# Tuning an antibody against a Bacteroidota IPT/TIG domain protein

The target is an IPT/TIG domain-containing protein from Bacteroidota.

Target sequence: MKKTLLLALAGIVFSCSKNDTPAPNPDPGVPGNPVTLRISSVSPEIGDPSATITITGTGFNLNAAANEVKAGNYTAAVKTASATTLVVTLPADMEGGLYDIIVKANNKVATSEDAFLCMRW

Starting antibody Fv, numbered sequentially along each chain: VH: QVQLVQSGSEVKKPGASVKVSCKASGYTFTDYAISWVRQAPGQGLEWMGWILPLKGATKYGNNLQGRVTVTTDTSTATAYMEVRSLTSDDTAVYYCARGQEPFEPGGFAVWGQGTLVTVSS VL: DVVMTQSPLSLPVTLGQPASISCRSSQSLLDSDGNSYLNWFQQRPGQSPRRLIYKASNRDSGVPDRFSGSGSGTTFTLKISRVEAEDVGIYYCMQDKNLPPTFGQGTKVEIK

Co-folded model of the target and the binder:
């Protein structure tokens, strides 16, 4: 099934730098709305087990421990948090694969589908 | 049956570039990394780099001094390897090889037939 | 880079007799998953490499059972229990635990 752990990838190909692609249409919330929990990007999009990734979005909890972050079924350790940024470390035993990034915060859930490719050398 | 079929031999002069193709069949092209490995006449094997067609993730060997580019064309299931600024030290048989498991570049389970590149003045 | 050292570099053998090739790595190839990331390849004259063994001891599909791999950590052995004429060629060990993957110098197996 899944292969063994190997550190391979950090910084290999384009991270999301200099990409002028327009963001998807904003959430059409109500006027004066509370901030929606949303993931807008994951960087880097490709890494190895134990990689540190940055999740950019809106509506995160300011307390790092109050955010639950998963790559598929793997729980990532939240290192730092702001309302728009989570820095997390993926687990060392993560298998190779293409994973959704899932953030649970403030009783809400946001998912970025196929957001992180784990390469195991 | 998984196959990797490479382009034919090439004769080049120093300073030129060469681009070798590797056409894949019998598996999901996007999910398996292809590595490039070379073998100078009468010498051992040297890894040059790999590419995962999904997201275009790459990694290169340090000994190649930025002279190597690997790419893919998913519409034709073909990987390419280009070496620029050739010298006589680049005379070798160049192989493509596929990893055993999805998202795992190592293992080199399946090999192409090899492409001889001769660099002579 | 991990240095892979094979011995012997030349191995003349008599048909039907066993052959044994040693490979040593400059760093442990044992991973936290319990596997050692050491592969063995056969290169027959004029052909591309063919993988025989992966993760130190697992024989690839279609590889005759006279081939076996053993070892862990830094020291590994490929054995051919009874050499056949088709086994002539150069055998390489390769580690793929660390980037870059690196190969031994090769062991030339020849009859006589």
């Amino acid at each position: 099934m899944k292969k063994t752990l190997l550190l391979a990838l950090a910084g290999i190909v384009f991270s999301c730098s200099k990409n002028d692609t327009p963001a998807p249409n904003p959430d059409p919330g109500v006027p004066g709305n509370p901030v929606t929990l949303r993931i807008s990007s994951v960087s880097p999009e490709i890494g190895d087990p134990s990689a540190t990734i940055t999740i950019t979005g809106t509506g995160f909890n300011l307390n790092a421990a109050a955010n639950e972050v998963k790559a598929g079924n793997y729980t990532a350790a939240v290192k730092t948090a702001s309302a728009t940024t989570l820095v997390v470390t993926l687990p060392a035993d993560m298998e190779g694969g293409l994973y959704d990034i899932i953030v649970k915060a403030n009783n809400k859930v946001a998912t970025s589908e196929d957001a992180f490719l784990c390469m195991r050398w | 049956q998984v196959q990797l079929v490479q382009s034919g031999s090439e004769v080049k002069k120093p300073g030129a570039s060469v681009k070798v193709s590797c056409k894949a069949s019998g598996y999901t092209f996007t999910d398996y990394a292809i590595s490039w490995v070379r073998q100078a006449p009468g010498q051992g094997l040297e890894w040059m780099g790999w590419i995962l067609p999904l997201k275009g993730a790459t990694k290169y060997g340090n000994n190649l001094q930025g002279r190597v580019t690997v790419t893919t064309d998913t519409s034709t299931a073909t990987a390419y390897m280009e070496v620029r600024s050739l010298t006589s030290d680049d005379t070798a048989v160049y192989y493509c090889a596929r990893g055993q498991e999805p998202f795992e570049p190592g293992g080199f389970a399946v090999w192409g037939q090899g492409t001889l590149v001769t660099v002579s003045s | 880079d991990v240095v892979m050292t094979q011995s012997p570099l030349s191995l003349p053998v008599t048909l039907g007799q066993p052959a044994s090739i040693s490979c040593r790595s400059s760093q442990s190839l044992l991973d936290s998953d319990g596997n050692s990331y050491l592969n063995w390849f056969q290169q027959r004259p004029g052909q591309s490499p063919r993988r025989l063994i992966y993760k130190a001891s697992n024989r690839d599909s279609g590889v005759p059972d006279r081939f076996s791999g053993s070892g862990s950590g830094t020291t590994f052995t490929l054995k051919i229990s009874r050499v056949e004429a088709e086994d002539v060629g150069i055998y390489y060990c390769m580690q793929d635990k660390n980037l870059p993957p690196t190969f031994g110098q090769g062991t030339k197996v020849e009859i006589k």

Every structure and binding effect here comes from computation, not from experiment.

## 1. Heavy G106D + light L99I

The first candidate, heavy G106D + light L99I, is predicted to bind worse than the starting design. Originally, light L99 in CDR-L3 rests against target W121, which heavy G106 in CDR-H3 only grazes. After the swaps, the complex cannot be modelled reliably. A new charge or a differently branched side chain might disturb the fit around the tryptophan, but this candidate cannot separate the two.

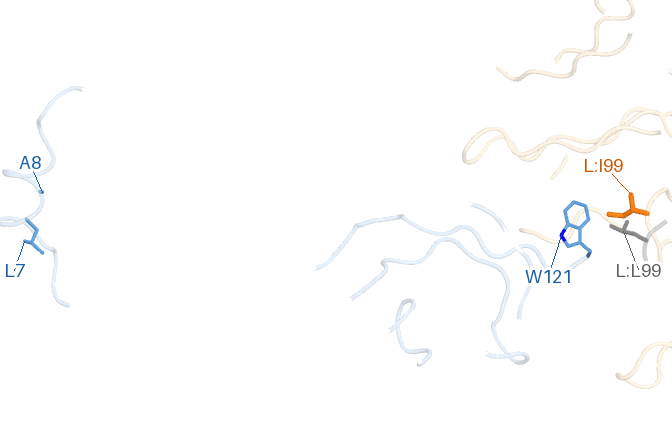
Light L99I near target L7, A8 and W121, with the old side chain in gray, the new one in orange and target residues in blue. Here and below, any dashes link polar atoms that lie close in one sampled model; the text goes by what most predictions agree on, which may be fewer bonds.

## 2. Heavy L52R

Heavy L52R comes out behind the starting design in the prediction. This CDR-H2 leucine lies against target L117 and M119, both hydrophobic. The arginine version has no dependable pose, but a likely problem is the cost of burying a charge against two nonpolar side chains.

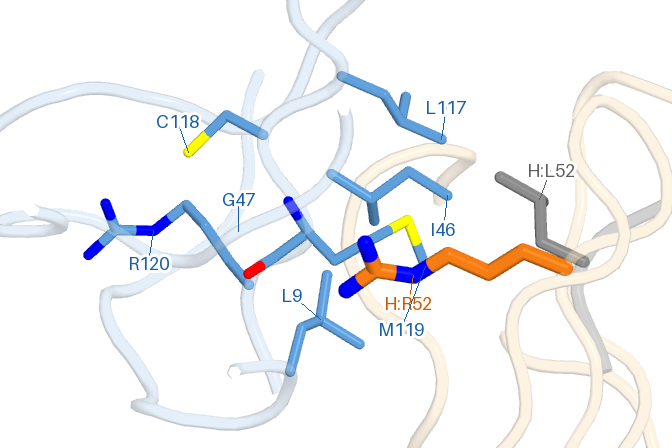
Heavy L52R laid onto the earlier pose, with nearby target residues including I46, L117, M119 and R120.

## 3. Heavy A57I

Heavy A57I is predicted to be harmless, but no improvement. In CDR-H2, the alanine touches target I46, and the larger isoleucine also reaches target L117. However, the pose shifts, and heavy K55 loses both its salt bridge to target E45 and its own contact with L117. The gain and losses may cancel, and the swap is not kept.

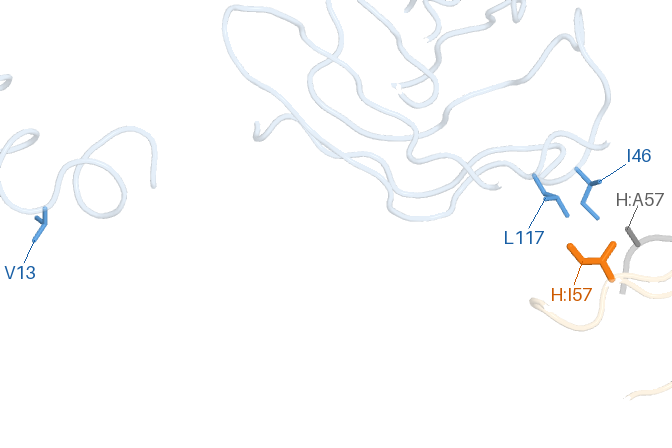
Heavy A57I with target V13, I46 and L117.

## 4. Heavy A57F + heavy F108V

Heavy A57F + heavy F108V comes out level with the starting design in the prediction. The new ring extends beyond target I46 to E45, L98 and L117, while heavy position 108 in CDR-H3 gives up a faint touch on target W121.

As the antibody shifts, heavy W50, K55 and F103 each find a new partner. In exchange, heavy W50 leaves target W121, heavy L52 leaves target M119, and the heavy K55 salt bridge breaks again. Bulk at heavy 57 seems only to redistribute contacts, and neither swap is carried forward.

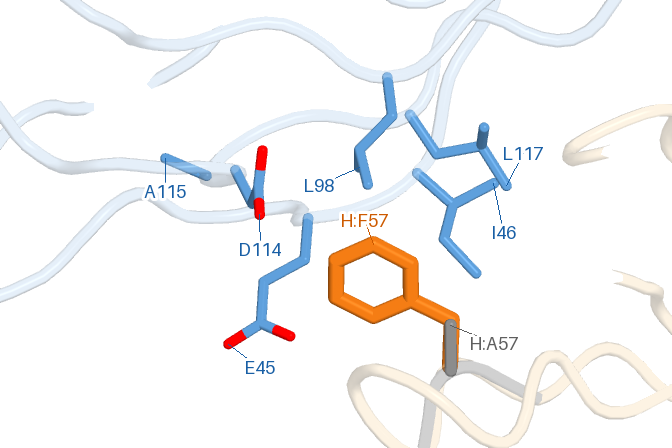
Heavy A57F with target residues including E45, I46, L98 and L117, the old binder laid onto the new pose.

## 5. Heavy T58V + light D96M

The pair heavy T58V + light D96M is predicted to be harmful relative to the start. Heavy T58 in CDR-H2 has no stable contact with the target, whereas light D96 in CDR-L3 leans on target W121 and hydrogen-bonds to it through its own backbone. Methionine has the same backbone atoms but could reshape the loop. With no trustworthy pose for the candidate, the cause remains open.

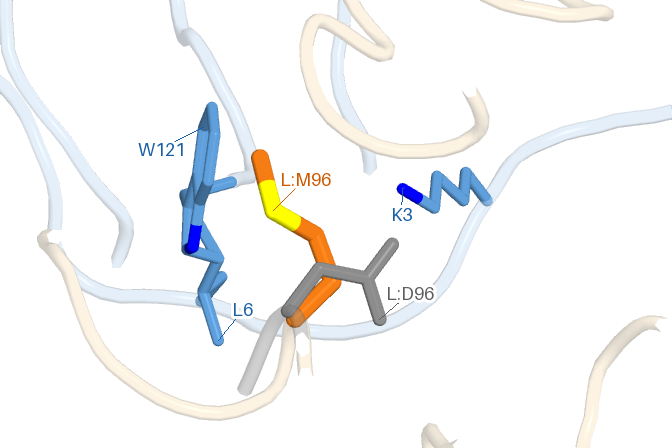
Light D96M laid onto the earlier pose, with target K3, L6 and W121.

## 6. Heavy T58K + heavy G106D

Heavy T58K + heavy G106D is predicted to bind about as well as the starting design, which stays in place. The pose moves, and neither new side chain holds on to the target. Since G106D is tolerated here, suspicion in the first candidate leans toward light L99I, although that swap is not isolated.

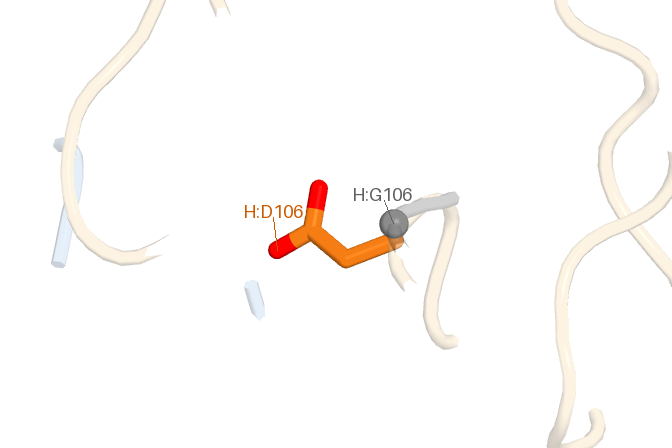
Heavy G106D, the old binder laid onto the new pose, with no target residue close enough to draw.

## 7. Light D33Q + light N98M

Light D33Q + light N98M leaves predicted binding essentially unchanged. Light position 33 in CDR-L1 has no steady contact before or after, and light 98 in CDR-L3 only brushes target W121 either way. In the shifted pose, heavy E104 gains a salt bridge with target R120, yet this brings no net advantage. The starting design remains the best design so far.

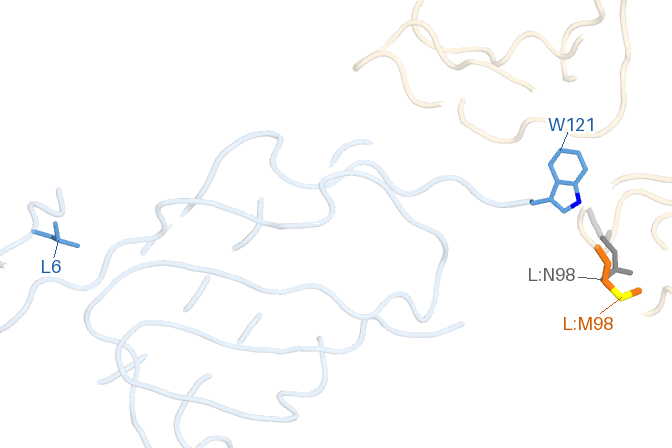
Light N98M with target L6 and W121.

## 8. Heavy L52M

Heavy L52M is predicted to bind better than the start. Where leucine touches target L117 and M119, methionine keeps only M119, but the antibody settles differently. Heavy K55 gains contact with target L98 and a hydrogen bond to the backbone of target D114, and heavy F103 reaches target M119. Heavy W50 loses target W121.

Unlike arginine, methionine keeps this spot nonpolar, and its flexible, unbranched chain may let its neighbors fit more closely than leucine does. This becomes the best design so far.

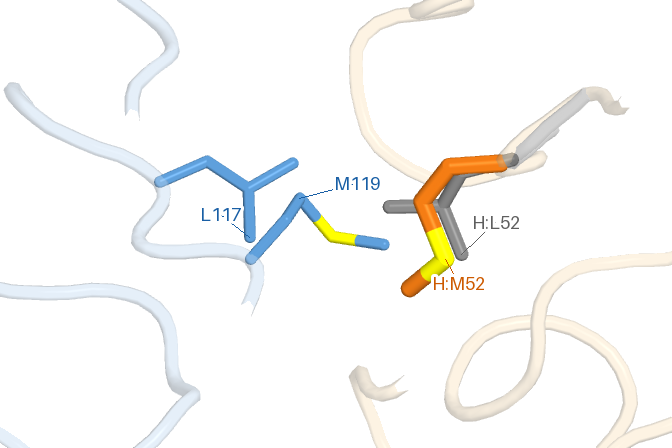
Heavy L52M with target L117 and M119.

## 9. Heavy L54Y

Adding heavy L54Y puts the candidate far behind the best design so far in the prediction. Heavy L54 in CDR-H2 nestles against target L98 and L117, a match of three leucines. No reliable pose emerges with tyrosine. Its rigid ring and polar hydroxyl may simply not fit this hydrophobic spot.

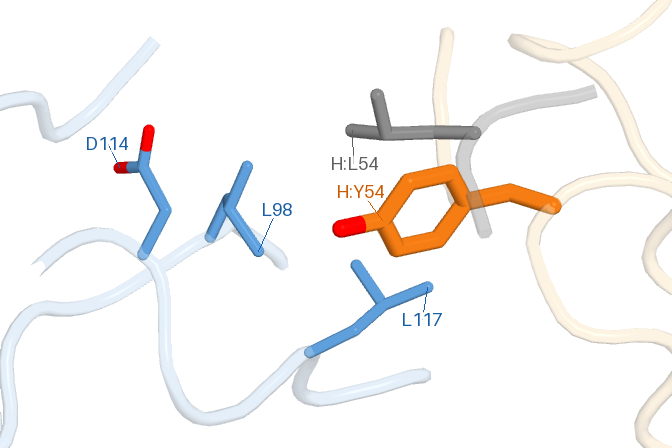
Heavy L54Y with target L98, D114 and L117.

## 10. Heavy A57R + heavy F103V

Heavy A57R + heavy F103V is predicted to bind much worse than the best design so far. Before the swaps, heavy A57 touches target I46. Heavy F103 in CDR-H3 covers target G96, G97, L117 and M119, and its backbone hydrogen-bonds to that of target R120.

Glycines leave room for a flat ring to lie close, and valine could hardly cover the same area. Arginine, meanwhile, brings a charge next to an isoleucine. Either could be responsible, and the modelled complex is too uncertain to tell.

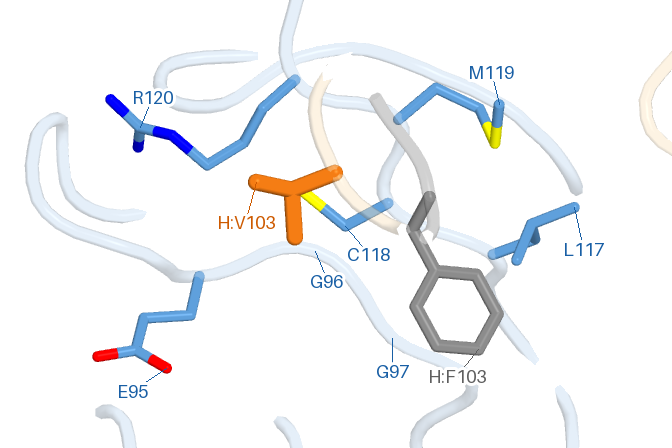
Heavy F103V laid onto the earlier pose, with target residues including G96, G97, L117, M119 and R120.

## 11. Light K97S

Light K97S is predicted to be harmless, roughly matching the best design so far. The CDR-L3 lysine skims target W121, while serine makes no lasting contact. Heavy W50 regains that tryptophan as light D96 loses its backbone hydrogen bond to it. The trade looks even, and the swap is not kept.

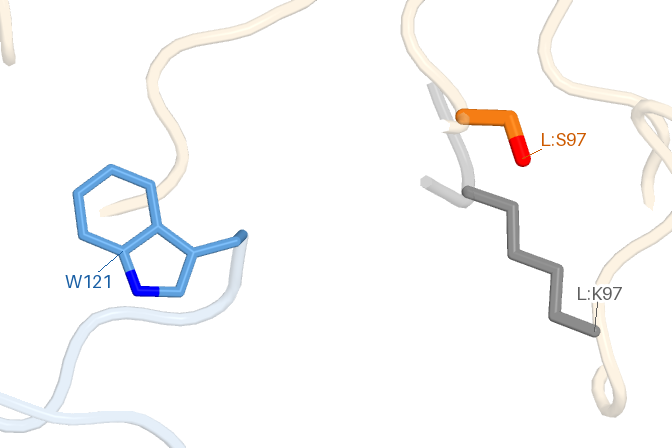
Light K97S with target W121.

## 12. Light L99Q + light P101Y

Light L99Q + light P101Y comes out ahead of the best design so far in the prediction. Both original CDR-L3 residues sit against target W121. Glutamine keeps that contact and adds a hydrogen bond to the tryptophan's backbone, which a leucine side chain cannot do. The tyrosine makes only glancing contact.

The pose shifts, returning heavy W50 to target W121 and costing light D96 its hydrogen bond. The glutamine's new bond is a plausible contributor, but the credit belongs to the pair. Both swaps are carried forward with heavy L52M.

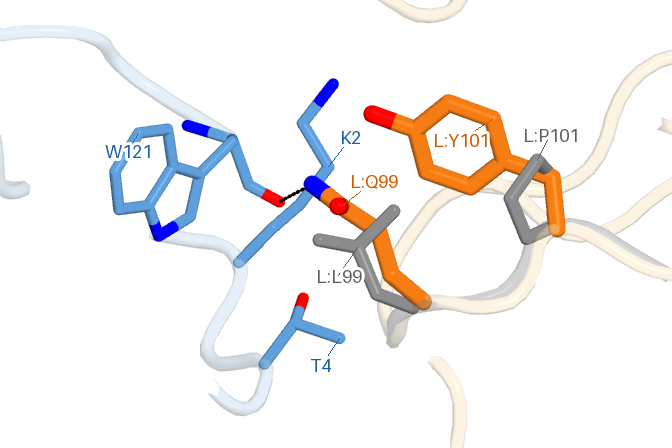
Light L99Q + light P101Y with target K2, T4 and W121, the old binder laid onto the new pose.

## 13. Heavy A33E

Heavy A33E is predicted to be harmful to the best design so far. The small CDR-H1 alanine just reaches target M119, and glutamate finds no steady partner. The antibody moves, and packing is lost between heavy W50 and target M119, and between heavy K55 and target E45. A larger, charged group may be hard to accommodate at the edge of this nonpolar patch.

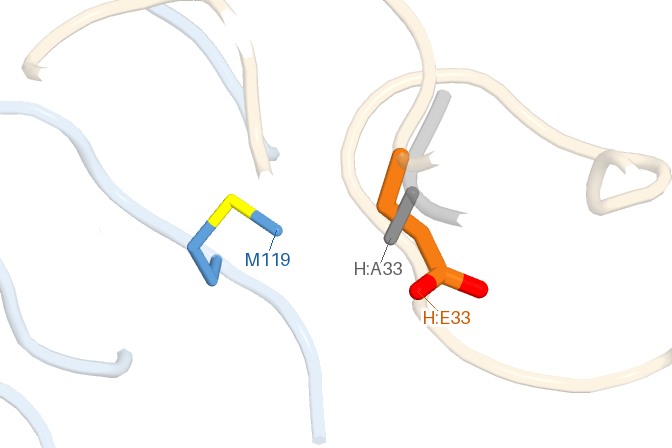
Heavy A33E with target M119.

## 14. Light Y37K + light K97R

Light Y37K + light K97R is predicted to bind better than the best design so far, and both swaps are kept. Light position 37 in CDR-L1 loses a marginal contact with target R120, and arginine at light 97 grazes target W121 just as lysine does. These contacts do not explain the gain.

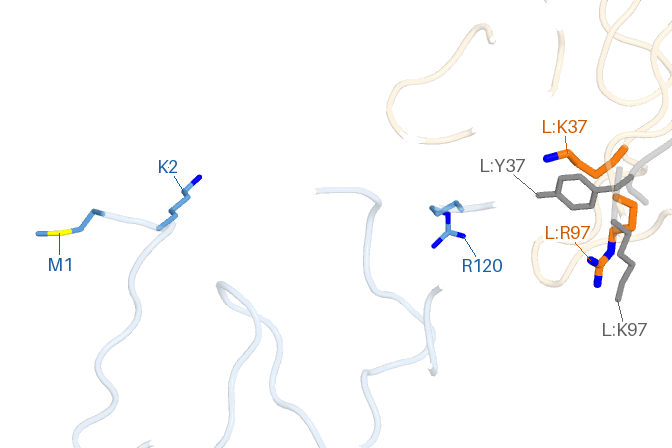
Light Y37K + light K97R with target M1, K2 and R120.

## The final design and what the target wants

The overall best design carries heavy L52M and light Y37K + K97R + L99Q + P101Y. It is predicted to bind far better than the start, with moderate confidence in the modelled interface.

Final sequence: VH: QVQLVQSGSEVKKPGASVKVSCKASGYTFTDYAISWVRQAPGQGLEWMGWIMPLKGATKYGNNLQGRVTVTTDTSTATAYMEVRSLTSDDTAVYYCARGQEPFEPGGFAVWGQGTLVTVSS VL: DVVMTQSPLSLPVTLGQPASISCRSSQSLLDSDGNSKLNWFQQRPGQSPRRLIYKASNRDSGVPDRFSGSGSGTTFTLKISRVEAEDVGIYYCMQDRNQPYTFGQGTKVEIK

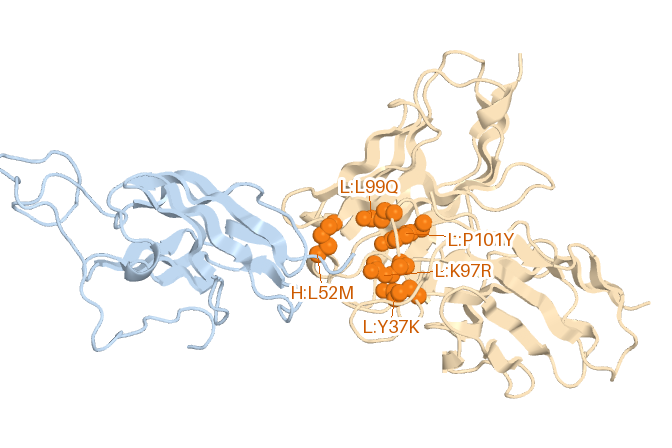
The whole final complex, with the target in pale blue, the binder in pale orange and side chains that differ from the start as orange spheres.

The predictions favor a nonpolar cover over target I46, L98, L117 and M119. In the heavy chain, that means flexible methionine at 52, leucine at 54 and the ring of F103, which also spans target G96 and G97 while its backbone bonds to target R120. Alanine is enough at heavy 57, where larger hydrophobic residues bring no net gain.

Target W121 is held by heavy W50, heavy P105 and light Q99. Glutamine is favored there together with light Y101, although its hydrogen bond is not among the final model's contacts. Charged residues fit where they have partners: heavy K55 pairs with target E45 and bonds to the backbone of target D114, while target R120 meets heavy E104 and forms a salt bridge with light D33.

The predictions argue against arginine at heavy 52, glutamate at heavy 33 and tyrosine at heavy 54, and against shrinking heavy F103 while placing arginine at heavy 57. Overall, they favor well-fitted nonpolar side chains on the hydrophobic patch, with charges placed where they can pair.